Designing a minibinder against the flagellar protein FlhE

The target is the flagellar protein FlhE from Enterobacterales.

Target sequence: MILPKLTAISLLLSPLLACAASGGGWNGYSVGGTLHMGKQELVSRPLQPNLPPHGRIHRIAWQITLLRPQPAGLKIKLCSQQRCLPLSSLSGRLEVHNTFLARGPFYFVYYVGTPGRLSNPMTVVKNELSITYKFE

Starting binder sequence: GLPVFPPGASPEQKAIALAYARARAAEDDDDLPFLARASPGGAVTIWRYDPNDEEDEDEPEEYRAFRRFLRRLRR

All structures and binding effects described here are predicted by computation, not measured.

Trial 1 mutates binder Arg22 to Leu and Gly42 to Gln, and predicted binding falls far below that of the reference, the best design so far (here the starting binder). Arg22, in the first helix, only grazes target Gln82, and Gly42, in the third strand, only grazes target Arg45. The variant has no reliable bound structure, so it offers no new contacts to explain the loss. Both mutations are discarded.

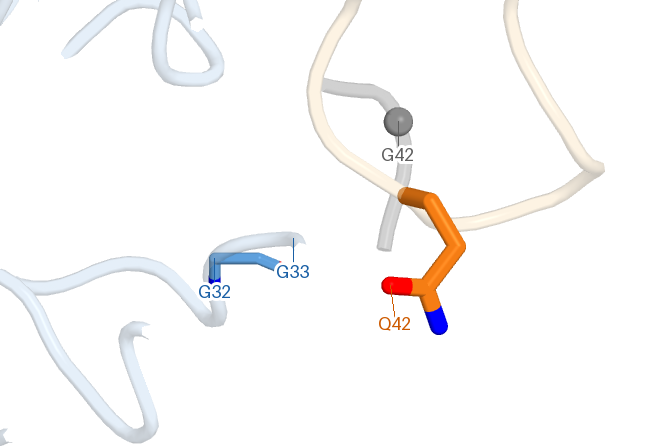
Gly42 to Gln near target Gly32 and Gly33, with the old side chain in gray, the new one in orange and target residues in blue. The close-ups each come from a single predicted structure, whose polar contacts are dashed; the discussion ignores those that don't recur across predictions.

In trial 2, Arg24 to Lys with Ile46 to Arg renders the binder far less potent in predicted binding. In the reference, Arg24 of the first helix forms a salt bridge with target Glu41, while Ile46 of the third strand pairs its backbone with Glu41 and rests against target Val43. The variant cannot be placed on the target with confidence. A charged arginine may suit the nonpolar Val43 poorly, but the shorter lysine could also contribute. Neither is kept.

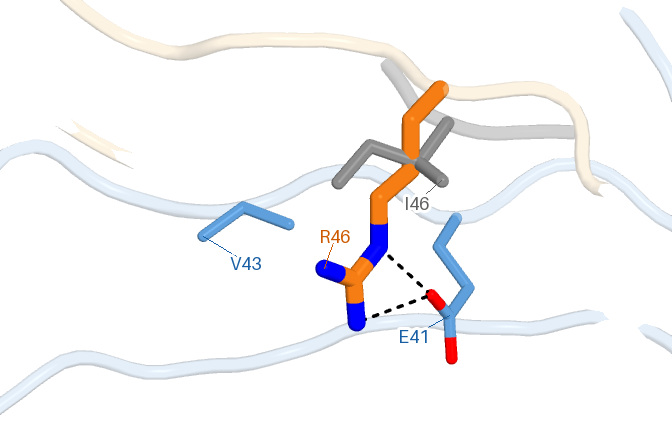
Ile46 to Arg, with target Glu41 and Val43.

The binder of trial 3, with Ser39 to Leu, is predicted to outbind the reference. Ser39, in the second strand, hydrogen bonds to the backbone of target Thr34. Leucine gives up that bond and lightly brushes target Gly33, Thr34 and Leu42. A nonpolar group may suit this surface better, although such faint contacts do not fully explain the gain. Leu39 joins the reference.

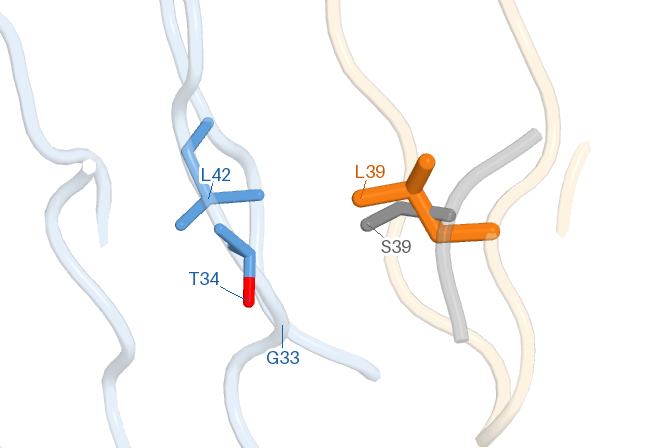
Ser39 to Leu, with target Gly33, Thr34 and Leu42.

Trial 4 combines Gly42 to Tyr with Ala43 to Arg, and its predicted standing is far below the reference. These small third-strand residues lie close to the target, Gly42 by Arg45 and Ala43 by Gly32 and the stretch from Leu42 to Arg45. With both enlarged, no dependable binding arrangement emerges. Crowding is a plausible cause, and Arg43 would also bring positive charge near target Arg45. The pair is rejected.

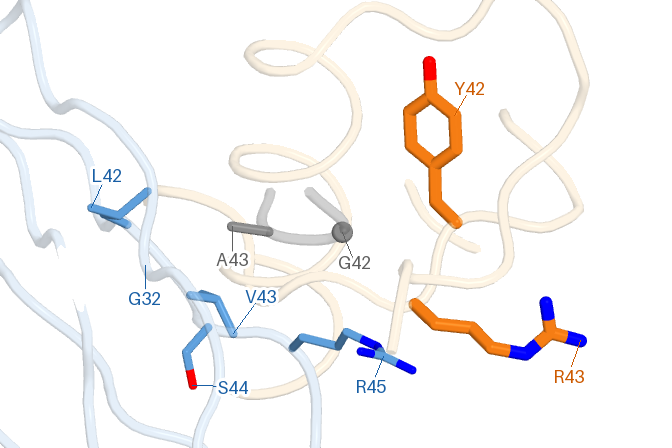
Ala43 to Arg and Gly42 to Tyr, with the variant laid onto the earlier design's pose beside target Gly32 and Leu42 through Arg45.

In trial 5, Val44 to Ala with Asp58 to Glu makes the binder less potent in the prediction. Alanine preserves the third strand's backbone hydrogen bond to target Val43 but loses valine's packing against it. In a binder loop, Glu58 gains a salt bridge to target Arg117, which Asp58 hardly touches. Meanwhile, binder Tyr20 loses its hydrogen bond to target Lys77 and its packing on Cys79 and Tyr107. The new charge pair apparently cannot offset these losses, and the reference stands.

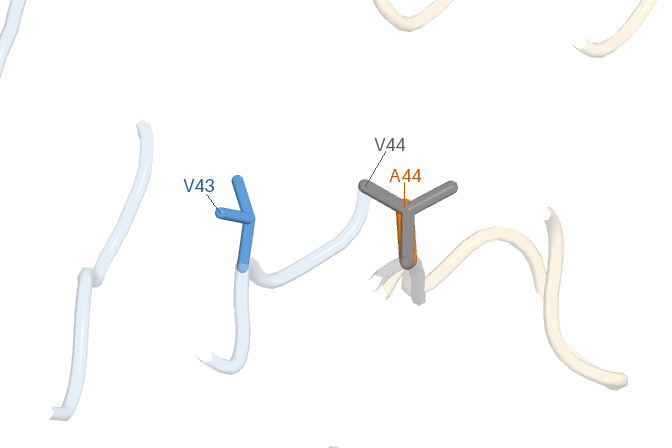
Val44 to Ala, with target Val43.

The binder of trial 6, carrying Ile16 to Gln and Ala19 to Arg in the first helix, is expected to bind better than the reference. Gln16 retains isoleucine's packing on target Pro46 and Tyr107, also meets Val43, and hydrogen bonds through its amide to the backbone of Ser44. Ala19 scarcely reaches target Tyr107, whereas the long Arg19 lies against both that ring and Pro105. Binder Ile46 loses its packing on target Val43. Either mutation could supply the gain, and both are carried forward.

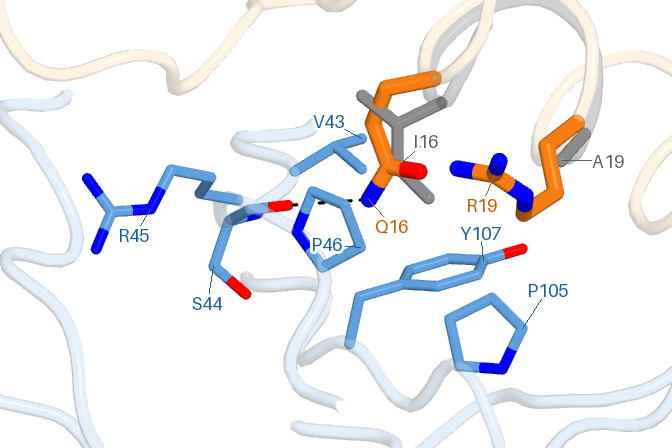
Ile16 to Gln and Ala19 to Arg, with target Val43 through Pro46, Pro105 and Tyr107.

Trial 7 pairs Tyr20 to Phe with Ile46 to Leu, and is predicted to underperform the reference by a wide margin. Tyr20, in the first helix, hydrogen bonds to target Glu41 and Lys77 and packs against them, Val43, Cys79, Tyr107 and Val109. Phenylalanine lacks the hydroxyl and keeps only the packing on Val43, Tyr107 and Val109. Binder Arg19 and Ala23 also lose touch with target Pro105 and Gln82, respectively. Since Leu46 retains the backbone bond to Glu41 and adds contact with Val43, the missing hydroxyl is the likelier cause. Both mutations are dropped.

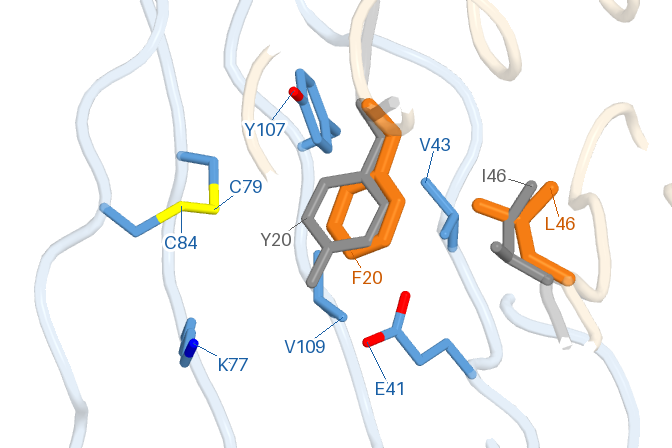
Tyr20 to Phe and Ile46 to Leu, with target Glu41, Val43, Lys77, Cys79, Cys84, Tyr107 and Val109.

In trial 8, Tyr20 to Leu alone lowers the binder's predicted potency. Leucine packs on target Val43, Pro46 and Tyr107 but cannot hydrogen bond to Glu41 or Lys77. The binder shifts: its Arg24 now meets target Val43 and Val109, and its Glu27 meets Cys79, while its Gln16 loses Val43, Tyr107 and the bond to Ser44. Tyrosine's combination of ring and hydroxyl appears to hold the helix in position, and Tyr20 stays.

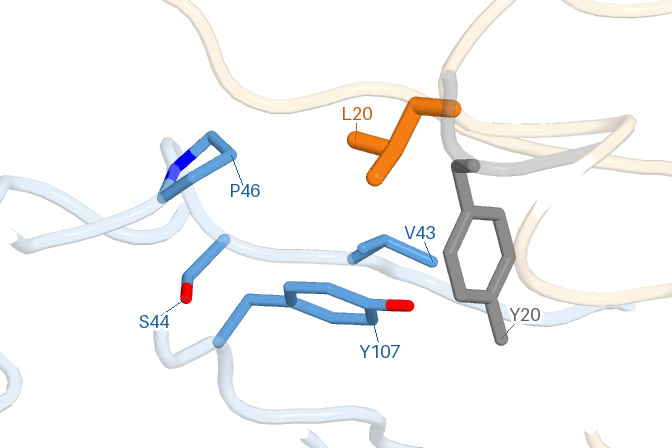
Tyr20 to Leu, with the old binder laid onto the new pose beside target Val43, Ser44, Pro46 and Tyr107.

The binder of trial 9, with Ala9 to Leu and Ala43 to Ser, is computed to outbind the reference. Position 9 lies in a loop and makes no lasting target contact with either side chain. Ser43 adds a hydroxyl with little bulk, turning alanine's glancing contacts into hydrogen bonds with the backbone of target Val31 and Gly32. Binder Thr45 loses its packing on target Gln40 and Leu42. The new bonds are the visible gain, but this trial does not isolate their effect. Both mutations enter the reference.

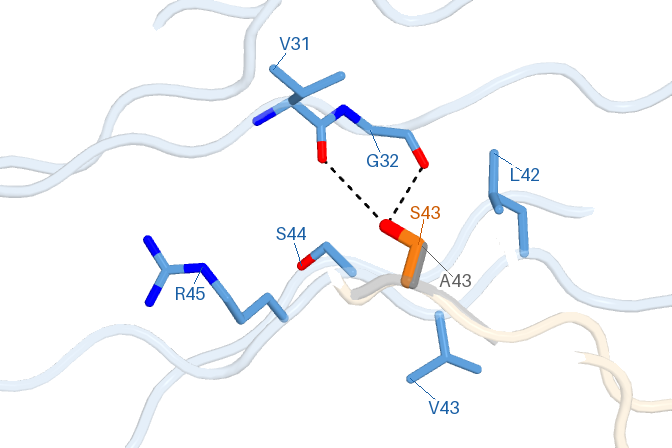
Ala43 to Ser, with target Val31, Gly32 and Leu42 through Arg45.

Trial 10 introduces Tyr20 to Pro and Leu39 to Gln, and predicted binding ranks far below the reference. Pro20 touches target Val43, Pro46 and Tyr107 but forfeits the bonds to Glu41 and Lys77, and proline tends to distort a helix. Nearby, binder Gln16 loses target Val43 and Ser44, and Arg19 loses Pro105. Gln39 restores a hydrogen bond to the backbone of target Thr34 without rescuing the design. Neither mutation is retained.

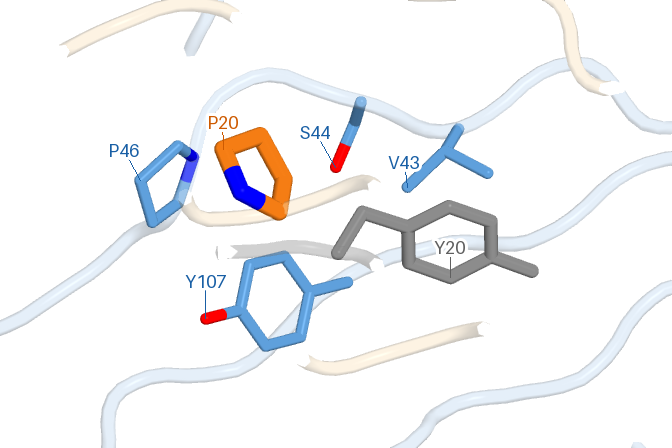
Tyr20 to Pro, with the old binder laid onto the new pose beside target Val43, Ser44, Pro46 and Tyr107.

In trial 11, Gln16 to Leu with Ser43 to Gly leaves predicted potency about the same. Leu16 packs on target Val43, Pro46 and Tyr107 as glutamine does, without the bond to Ser44, and Gly43 gives up the bonds to target Val31 and Gly32. Elsewhere, binder Trp47 gains target Met37, while Arg19 loses Pro105 and Tyr63 loses its bond to Gln40. The hydrogen bonds at positions 16 and 43 thus seem dispensable, provided the side chains still fit. The reference is unchanged.

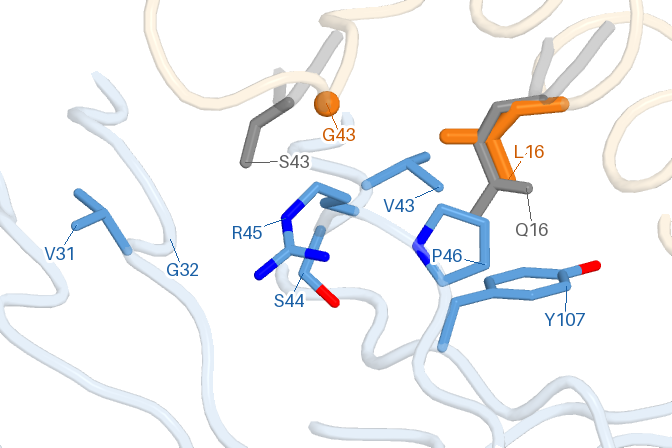
Gln16 to Leu and Ser43 to Gly, with target Val31, Gly32, Val43 through Pro46 and Tyr107.

The binder of trial 12, with Ser43 to Ala, roughly matches the reference in predicted binding. Alanine exchanges the hydrogen bonds to target Val31 and Gly32 for packing on Ser44. This reversal suggests that serine alone does not account for the gain in trial 9, and the contacts reveal no role for Leu9 either. Ser43 remains.

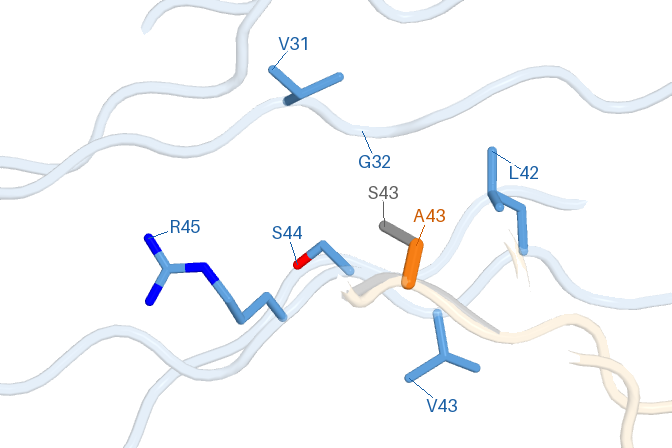
Ser43 to Ala, with target Val31, Gly32 and Leu42 through Arg45.

Trial 13 mutates Gln16 to Trp and Arg19 to Ala, and is predicted to fall far short of the reference. Trp16 packs on target Val43, Ser44 and Pro46 but loses Tyr107 and the hydrogen bond, while Ala19 reaches neither Pro105 nor Tyr107. Binder Val44 also loses its packing on target Val43, although Asp58 gains a backbone bond to Arg117. Tryptophan may be too bulky here, arginine's reach may be missed, or both. The pair is discarded.

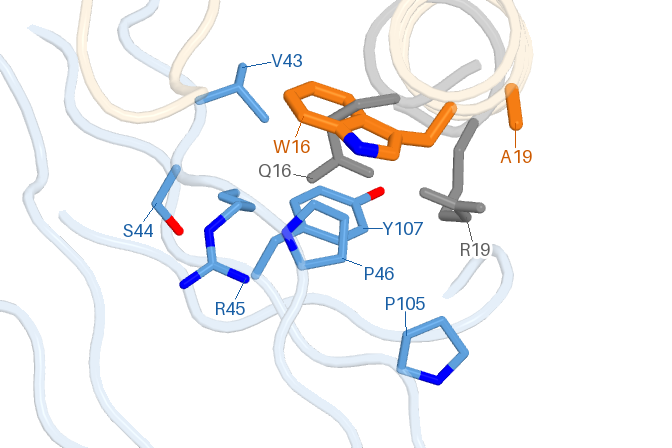
Gln16 to Trp and Arg19 to Ala, with target Val43 through Pro46, Pro105 and Tyr107.

In trial 14, Ile46 to Leu makes the binder neither clearly more nor less potent in the prediction. The bond to target Glu41 belongs to the backbone and survives the exchange. Binder Leu39 and Thr45 gain packing on target Leu42, and Asp53 gains a salt bridge to Lys39, without evident benefit. Ile46 stays, and this tolerance for leucine points further to Phe20 as the cause of the loss in trial 7.

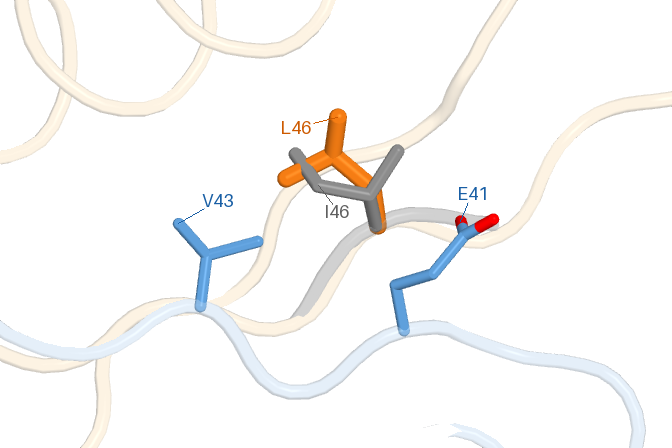
Ile46 to Leu, with target Glu41 and Val43.

The binder of trial 15, with Glu27 to Leu and Ser43 to Glu, is predicted to underperform the reference greatly. In the first helix, Leu27 trades a salt bridge to target Lys77 for packing on Cys84. Glu43 lies against target Gly32, Gly33 and Ser44 without serine's hydrogen bonds. Binder Tyr20 loses its own bond to Lys77, and Gln16 and Arg19 lose target Pro46 and Pro105, respectively. Leaving Lys77 without these partners and placing a larger, charged residue at position 43 may both be costly. Neither mutation is kept.

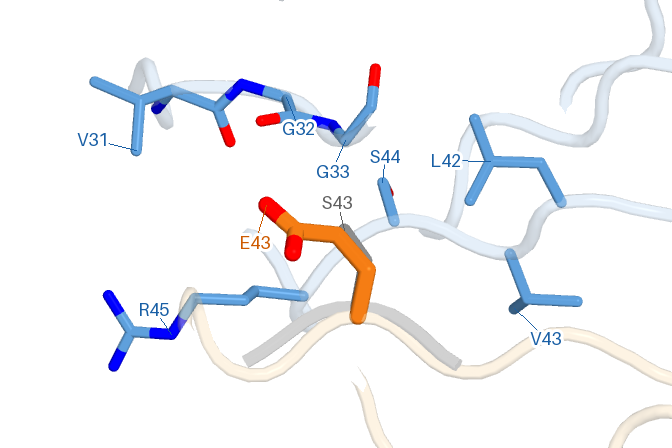
Ser43 to Glu, with target Val31 through Gly33 and Leu42 through Arg45.

Trial 16 combines Pro6 to Ala with Trp47 to Phe, and is predicted to outperform the reference. Position 6, in a loop, has no persistent target contact before or after. In the third strand, Trp47 packs on target Gln40, whereas Phe47 packs on Lys39. Binder Glu54 gains a backbone hydrogen bond to that lysine, Asp56 gains a salt bridge to it, and Tyr63 gains packing on target Met37. The smaller ring may let the acidic loop approach, though an indirect effect of Ala6 cannot be excluded. Both mutations are carried forward.

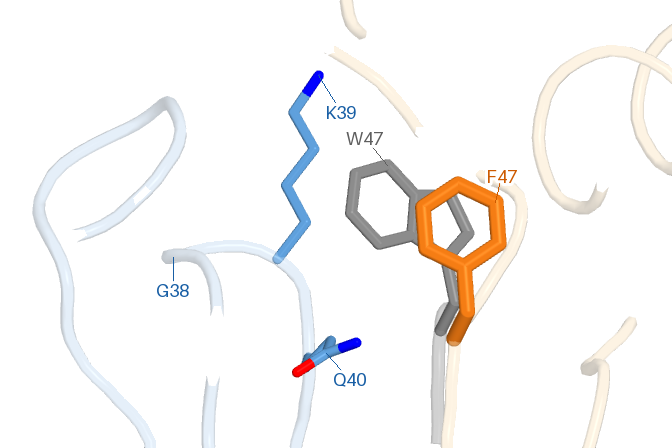
Trp47 to Phe, with target Gly38, Lys39 and Gln40.

This last reference is the best design overall, with a confidently modelled interface and far better predicted binding than the starting binder. It carries Pro6 to Ala, Ala9 to Leu, Ile16 to Gln, Ala19 to Arg, Ser39 to Leu, Ala43 to Ser and Trp47 to Phe.

Final binder sequence: GLPVFAPGLSPEQKAQALRYARARAAEDDDDLPFLARALPGGSVTIFRYDPNDEEDEDEPEEYRAFRRFLRRLRR

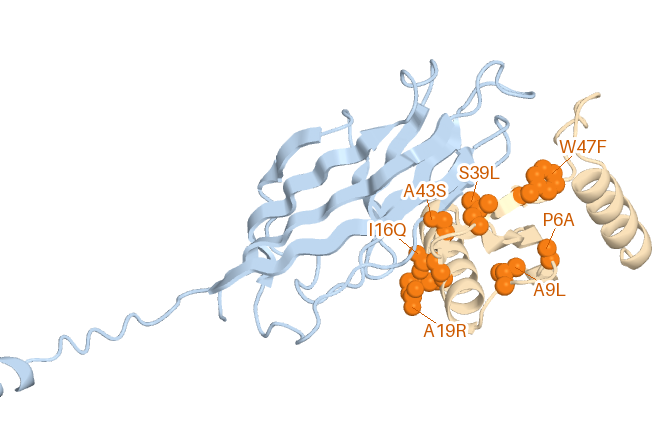
The whole final complex, with the target in pale blue, the binder in pale orange and side chains that differ from the start as orange spheres.

Against FlhE, the predictions favor a helix anchored by binder Tyr20, whose ring lies on target Val43, Tyr107 and Val109 and whose hydroxyl bonds to Glu41 and Lys77. Every variant that replaces it fares worse. Around it, they favor a medium-sized residue at position 16, glutamine or probably leucine, over target Pro46 and Tyr107, a long Arg19 reaching Pro105, and Arg24 paired with Glu41. Binder Glu27 also seems worth keeping, although its salt bridge to target Lys77 is not among the final model's main contacts.

The predictions also favor a binder strand that pairs with the backbone of target Glu41 and Val43, with valine at position 44, isoleucine or leucine at 46, and small residues at 42 and 43. Leucine is preferred to serine at binder position 39. Target Lys39 is well matched by binder Phe47 and an acidic loop containing Asp56 and Glu59, while binder Pro60 and Tyr63 cover target Met37. The changes to avoid, mostly inferred from paired mutations, are loss of the Tyr20 hydroxyl, bulk at positions 16, 42 or 43, truncation of Arg19 or Val44, and charge at 43 or 46.